Editing a nanobody against a bacterial mRNA interferase

The nanobody covers a mixed surface of strands, loops and helical segments on a bacterial mRNA interferase, where charged side chains lie among nonpolar ones.

Target: MERGEVWWADLGEPDGSEPGYRRPVVIVQSDAFNRSRLRTVIVVVLMTNLRLLDAPGNVLISAKASGLSRDSVANVSQLVTLDRDFLIERAGRLRGQPLKDLENGLRLVLDL

Starting binder: QVQLVESGGGLVQAGGSLRLSCAASGRTSSTSVMGWFRRAPGKEREFVATIRWKDGRTFYTDSVKGRFTISRDHAKNTVSLQMNSLRPEDTAVYYCAASSDEYAGRLVEYYSYWGQGTRVTVSA

In silico complex, binder last:
Amino acid sequence: MERGEVWWADLGEPDGSEPGYRRPVVIVQSDAFNRSRLRTVIVVVLMTNLRLLDAPGNVLISAKASGLSRDSVANVSQLVTLDRDFLIERAGRLRGQPLKDLENGLRLVLDL
Amino acid sequence: QVQLVESGGGLVQAGGSLRLSCAASGRTSSTSVMGWFRRAPGKEREFVATIRWKDGRTFYTDSVKGRFTISRDHAKNTVSLQMNSLRPEDTAVYYCAASSDEYAGRLVEYYSYWGQGTRVTVSA
């Protein structure tokens, strides 16, 4: 797995998690860490409520850019650490400007 | 804003049935998912069932599959939970919940609107 990949993930409780609901996330962890033996990965949650674009730093991700069936918002305040086993199915990979926009939104929300 | 009002709770013997209903009002056009969560005494809210508003796709927690059925009524802006073959462990306060995020799923934190709850008691 690599930075910018879009995955369907189950964000349930680590223990006793039910298989079931998937939601899309984008891997934002650096590839050096992605290639390591860490059991976890850092992701940003994608959401379908487009009004979330009003929040500073959030990014519109088109269906084409994400490999998903609809447009979504990368919600930079929803930065989540997951066990790698919760990544279920790869939908696509952000490249170019969408990935750069997401990186800038993360810098904004994290004050870096 | 969306307001949710539950009804249909009560006392029932094990093996019995109840039907819960949740009426949504306000800016309901922004609602993408509605569902039911429950809180048993001394426990956290747990996911029960959810339905996507647009296409009617449903999801259930494992302990209620085959016993509970969630349904929606577009004309009345209501969601219902038919609970059959009730067990004492189904005893809880049942909460209707709604989200504007289609992917909210089973995670409580993605639901922004909540009812006040309706009590269901299943006696042995």

Numbering runs sequentially along each chain, not by an antibody scheme. Every structure and effect on binding here is computed rather than measured. Each candidate is built on the template, the best design so far, which is initially the starting binder.

1. Q: Rate serine 100 to aspartate with glutamate 109 to arginine, both in CDR3: helps, hurts, or neutral? A: Helps greatly, by prediction. Asp100 still rests against target Asn49 but loses serine's hydrogen bond, while Arg109 only grazes target Leu11. Elsewhere, binder Ser30 gains a hydrogen bond to target Arg51, and binder Arg106 a salt bridge to target Glu13, so the benefit may be indirect. Both edits enter the template.

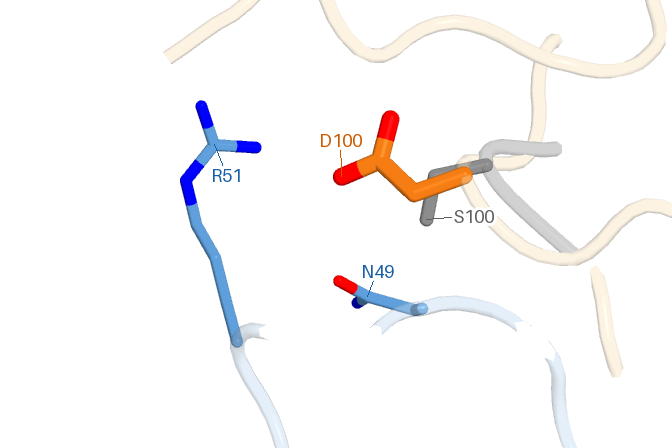
Serine 100 to aspartate near target Asn49 and Arg51, with the old side chain gray, the new orange and target residues blue. Each close-up shows one of several predicted models, with close polar atoms joined by dashes; the text goes by what most predictions agree on, which may be fewer bonds.

2. Q: Suppose serine 32 to leucine in CDR1 and tyrosine 110 to isoleucine in CDR3 were present. Would the binder become poorer? A: Yes, far poorer in prediction, with no reliable placement on the target. Ser32 has no steady contact, but Tyr110 lies against target Leu11, Arg23 and Met47, a patch that the smaller, branched isoleucine may cover badly.

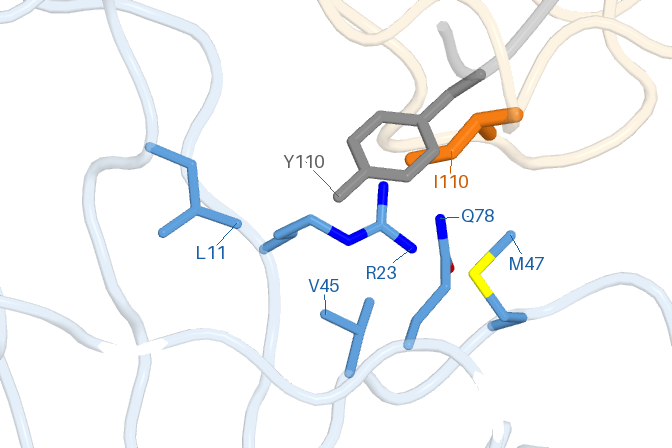
Tyrosine 110 to isoleucine near target Leu11, Arg23 and Met47.

3. Q: Does phenylalanine 59 to methionine in CDR2, with glycine 105 to glutamate in CDR3, weaken or strengthen the association? A: Weakens it sharply in the model, leaving the bound arrangement uncertain. Phe59 leans on target Gly20, which binder Gly105 just brushes. Either losing the ring or crowding a charge into glycine's place could be responsible.

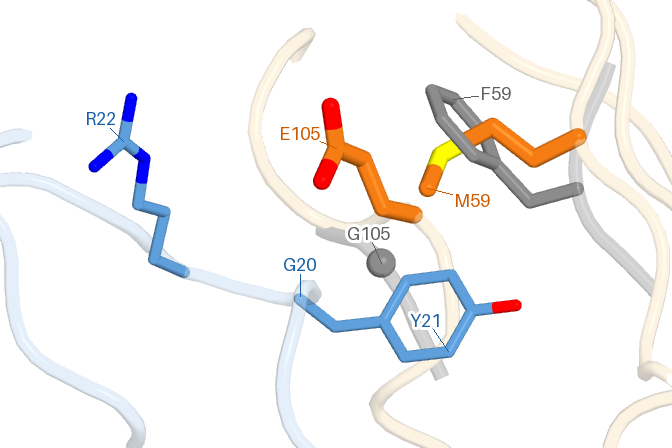
Phenylalanine 59 to methionine and glycine 105 to glutamate near target Gly20 and Tyr21.

4. Q: With arginine 106 to proline and arginine 109 to tyrosine in CDR3, does the binder hold on more tightly? A: Seemingly not; its predicted grip loosens. Pro106 touches target Asp15 and Tyr21 but cannot replace arginine's salt bridges to target Asp10 and Glu13, which is probably costly. Tyr109 merely skims target Gln78.

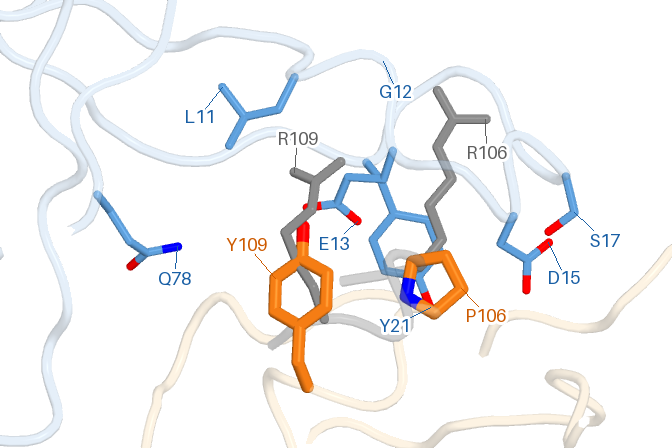
Arginine 106 to proline and arginine 109 to tyrosine near target Glu13, Tyr21 and Gln78.

5. Q: Would phenylalanine 59 to glutamine and tyrosine 110 to glutamine disrupt binding? A: Yes, predicted binding is severely disrupted, and no dependable complex emerges. Flexible polar amides presumably substitute poorly for the rings, one lying on target Gly20 and the other on target Leu11, Arg23 and Met47.

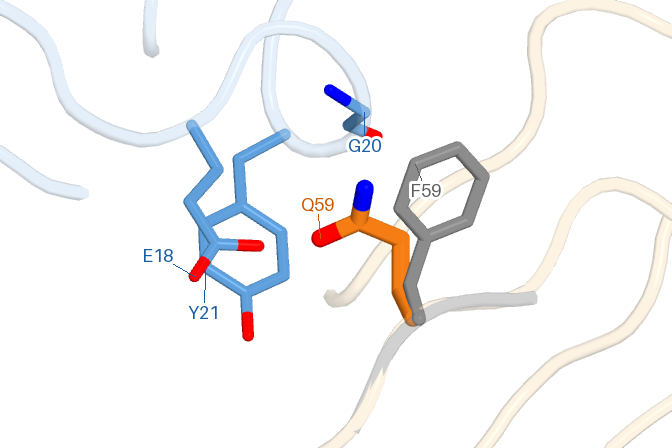
Phenylalanine 59 to glutamine, overlaid on the template's pose, near target Glu18, Gly20 and Tyr21.

6. Q: Rate serine 32 to asparagine with tyrosine 110 to aspartate: helps, hurts, or neutral? A: Hurts predicted binding badly. Asn32, like serine, finds no steady partner. Asp110 forms a salt bridge with target Arg23, but the ring's packing disappears, as does the hydrogen bond from binder Tyr103's backbone to that arginine. The charge pair seems poor compensation for lost nonpolar contact.

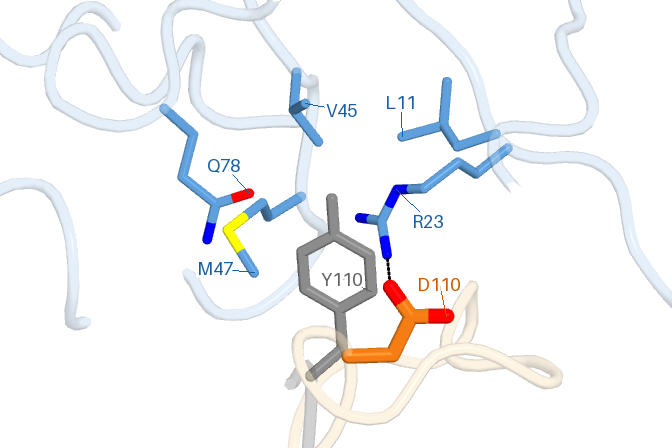
Tyrosine 110 to aspartate near target Leu11, Arg23 and Met47.

7. Q: Suppose CDR3 carried aspartate 100 to histidine and alanine 104 to glutamate. Would the binder become poorer? A: Yes, it is predicted to be much poorer. Asp100 sits against target Asn49, and Ala104 lightly meets target Arg23. Larger side chains may not fit, but the modelled complex is too uncertain to show why the pair fails.

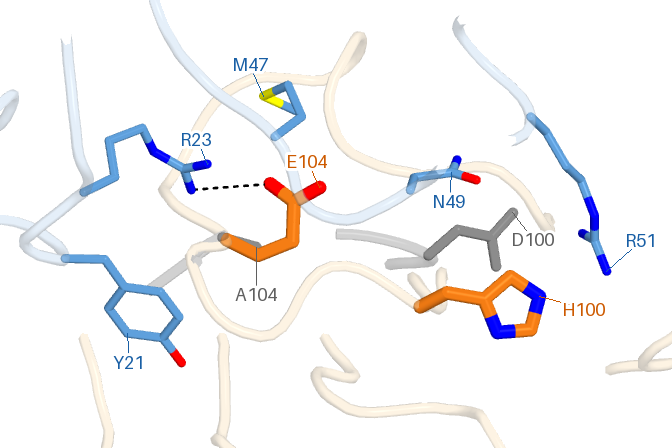
Aspartate 100 to histidine and alanine 104 to glutamate near target Arg23, Asn49 and Arg51.

8. Q: Does serine 32 to glutamate, with phenylalanine 59 to tyrosine, weaken or strengthen the association? A: Strengthens it, as computed. Glu32 reaches target Arg70 for a salt bridge where serine has no lasting contact, and Tyr59 keeps a ring on target Gly20. The new charge pair is a plausible cause, though neither edit is tested alone. Both join the template.

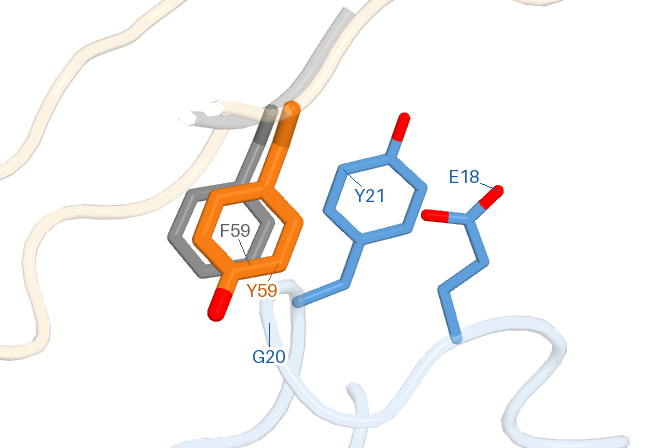
Phenylalanine 59 to tyrosine near target Glu18, Gly20 and Tyr21.

9. Q: With tyrosine 110 to phenylalanine and serine 112 to glutamate in CDR3, does the binder hold on more tightly? A: Seemingly yes, by prediction. Phe110 keeps tyrosine's contacts and adds target Val45, suggesting that this largely nonpolar patch needs no hydroxyl. Glu112 only brushes target Asn49. Binder Tyr59 gains contact with target Tyr21, while binder Lys65 loses a salt bridge to target Glu18. The template takes both edits.

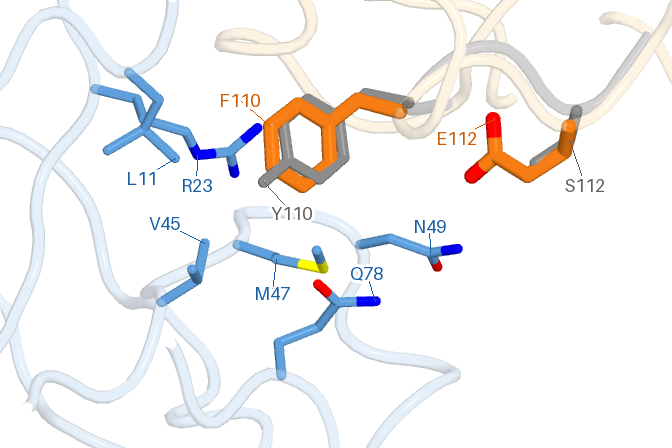
Tyrosine 110 to phenylalanine and serine 112 to glutamate near target Val45, Met47 and Asn49.

10. Q: Would glutamate 32 to arginine and arginine 109 to tyrosine disrupt binding? A: Yes, modelled binding is heavily disrupted. Arg32 puts a positive charge beside target Arg70 in place of a salt bridge. That repulsion probably outweighs Tyr109's new hydrogen bond and packing with target Gln78.

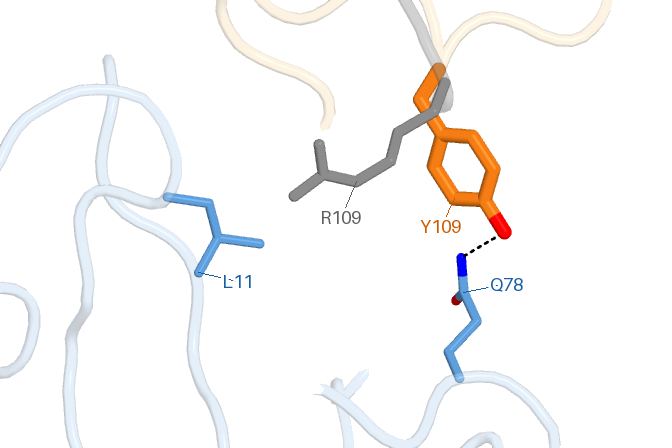
Arginine 109 to tyrosine near target Leu11 and Gln78.

11. Q: Rate leucine 107 to arginine with phenylalanine 110 to glutamate, both in CDR3: helps, hurts, or neutral? A: Hurts greatly, by prediction. Arg107 preserves leucine's contact with target Leu11. Glu110 pairs with target Arg23 but gives up target Leu11, Val45 and Met47, again suggesting that covering this patch matters more than matching its charge.

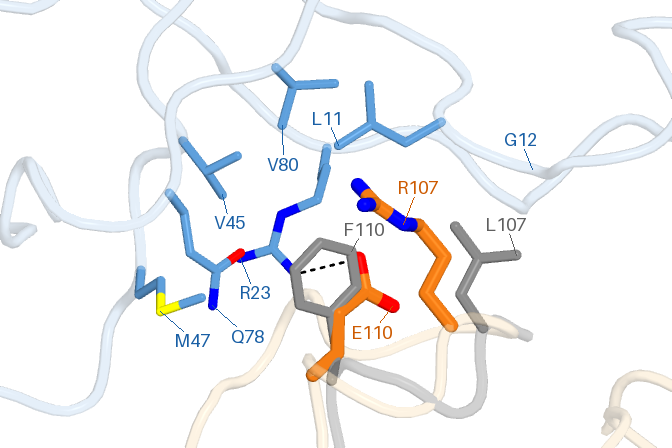
Leucine 107 to arginine and phenylalanine 110 to glutamate near target Leu11, Arg23 and Val45.

12. Q: Suppose CDR3 carried aspartate 101 to asparagine and arginine 106 to phenylalanine. Would the binder become poorer? A: Yes, far poorer as computed, with no trustworthy placement. Asp101 forms a salt bridge with target Arg23, and Arg106 does so with target Asp10 and Glu13. Neutral replacements cannot make those bridges, and either loss might explain the drop.

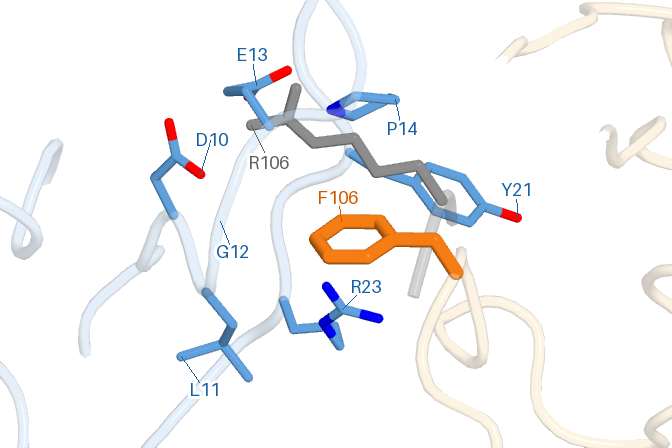
Arginine 106 to phenylalanine near target Asp10, Glu13 and Tyr21.

13. Q: Does arginine 52 to tyrosine, with tyrosine 59 to serine, both in CDR2, weaken or strengthen the association? A: Weakens it in the model. Arg52 has no steady contact, and Tyr52 scarcely reaches target Tyr21. Ser59 hydrogen-bonds to that tyrosine but loses the ring's contacts with target Glu18 and Gly20. Binder framework residues Phe47 and Tyr60 also let go of target Tyr21, so the ring may support neighbouring contacts.

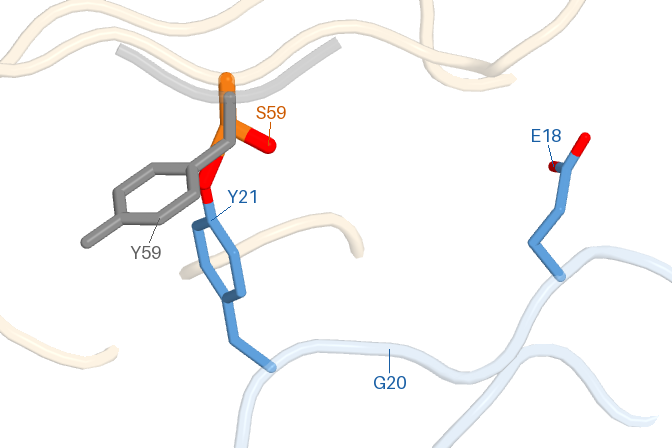
Tyrosine 59 to serine near target Glu18, Gly20 and Tyr21.

14. Q: With arginine 27 to lysine in CDR1 and aspartate 101 to tryptophan, does the binder hold on more tightly? A: Seemingly not; its predicted grip loosens drastically, and its position becomes uncertain. Lys27 retains the positive charge that Arg27 places near target Arg51. Bulky tryptophan is the likelier problem, replacing a small acid that pairs with target Arg23 and hydrogen-bonds to the backbone and side chain of target Thr48.

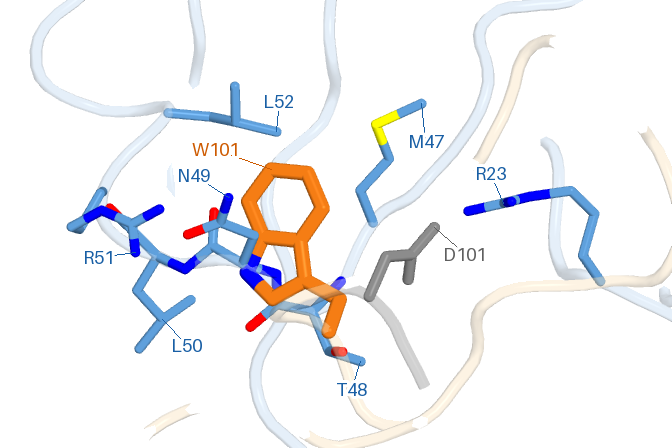
Aspartate 101 to tryptophan, overlaid on the template's pose, near target Arg23, Met47 and Thr48.

15. Q: Would aspartate 101 to isoleucine and leucine 107 to isoleucine disrupt binding? A: Yes, severe disruption is predicted, without a credible bound structure. Ile101 offers neither aspartate's charge nor its side-chain hydrogen bonds. That probably matters more than reshaping binder Leu107 against target Leu11, though the effects cannot be separated.

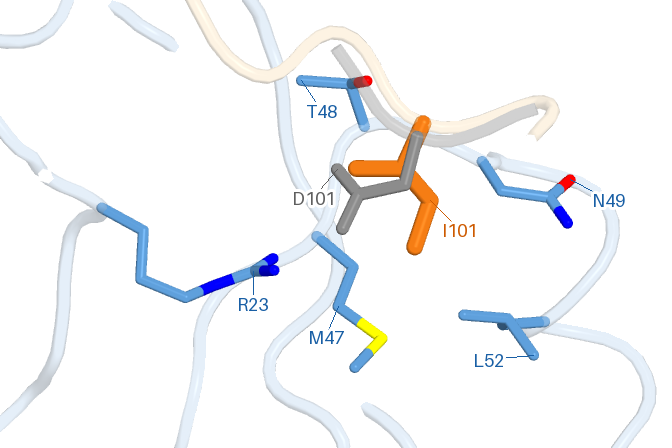
Aspartate 101 to isoleucine near target Arg23, Met47 and Thr48.

16. Q: Rate tyrosine 59 to phenylalanine with phenylalanine 110 to glutamate: helps, hurts, or neutral? A: Hurts predicted binding. Phe59 stays on target Gly20 and Tyr21 but leaves target Glu18. Glu110 trades the ring's packing for a salt bridge with target Arg23, and binder Tyr103 loses its backbone hydrogen bond there. Uncovering the nonpolar patch is again the likely cost.

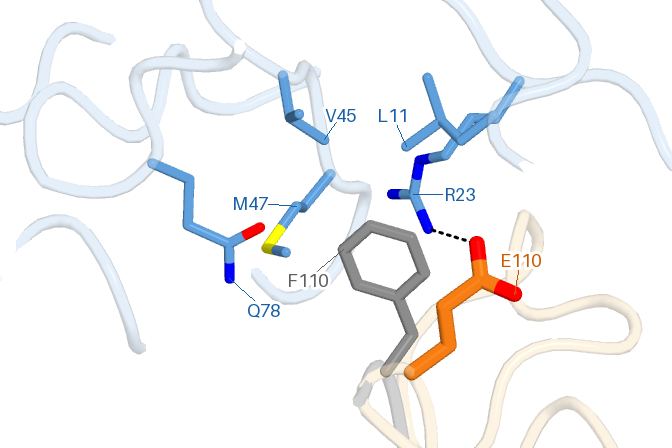
Phenylalanine 110 to glutamate near target Leu11, Arg23, Val45 and Met47.

17. Q: Suppose aspartate 101 to isoleucine and arginine 106 to lysine were present. Would the binder become poorer? A: Yes, much poorer by prediction, with no settled binding arrangement. Lys106 stays positive but may not span target Asp10 and Glu13 as arginine does. Ile101 again removes the acid that engages target Arg23 and Thr48.

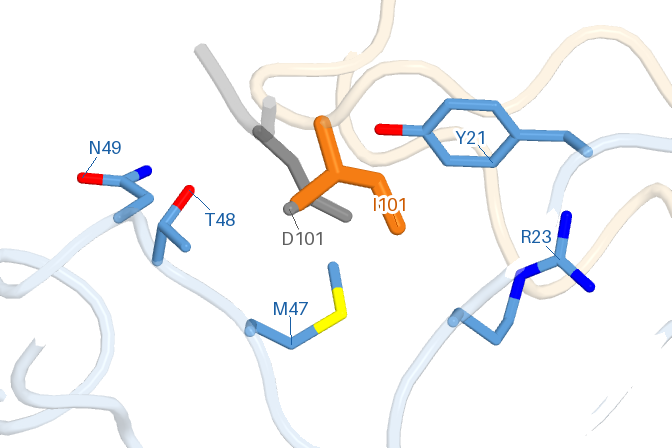
Aspartate 101 to isoleucine near target Arg23, Thr48 and Asn49.

The best design is candidate 9, predicted to bind far better than the start. Its edits give it Glu32, Tyr59, Asp100, Arg109, Phe110 and Glu112.

Final binder: QVQLVESGGGLVQAGGSLRLSCAASGRTSSTEVMGWFRRAPGKEREFVATIRWKDGRTYYTDSVKGRFTISRDHAKNTVSLQMNSLRPEDTAVYYCAASDDEYAGRLVRFYEYWGQGTRVTVSA

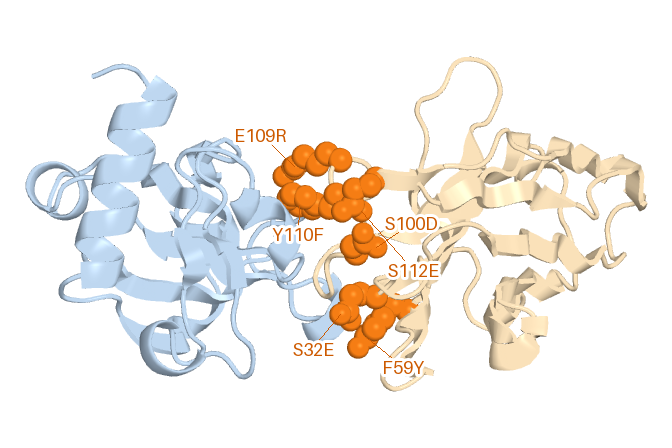
The final complex, with the target pale blue, the binder pale orange and side chains differing from the start as orange spheres.

The predictions favor an interface carried mainly by CDR3, with matched charges. Binder Asp101 engages target Arg23 and Thr48, binder Asp100 pairs with target Arg51, binder Glu32 and Glu102 face target Arg70, and binder Arg106 bridges target Asp10 and Glu13.

They also favor aromatic rings: binder Phe110 over target Leu11, Arg23, Val45 and Met47, and binder Tyr59 against target Gly20 and Tyr21. Binder Tyr103 lies on target Trp8, Arg23, Pro24 and Thr48, though, like Glu102, it is never varied.

Because the edits come in pairs, each preference is an inference. On that basis, the predictions argue against a positive charge at binder position 32, replacing Asp101 or Arg106, and giving up the ring at 59 or 110, even for a new hydrogen bond or salt bridge.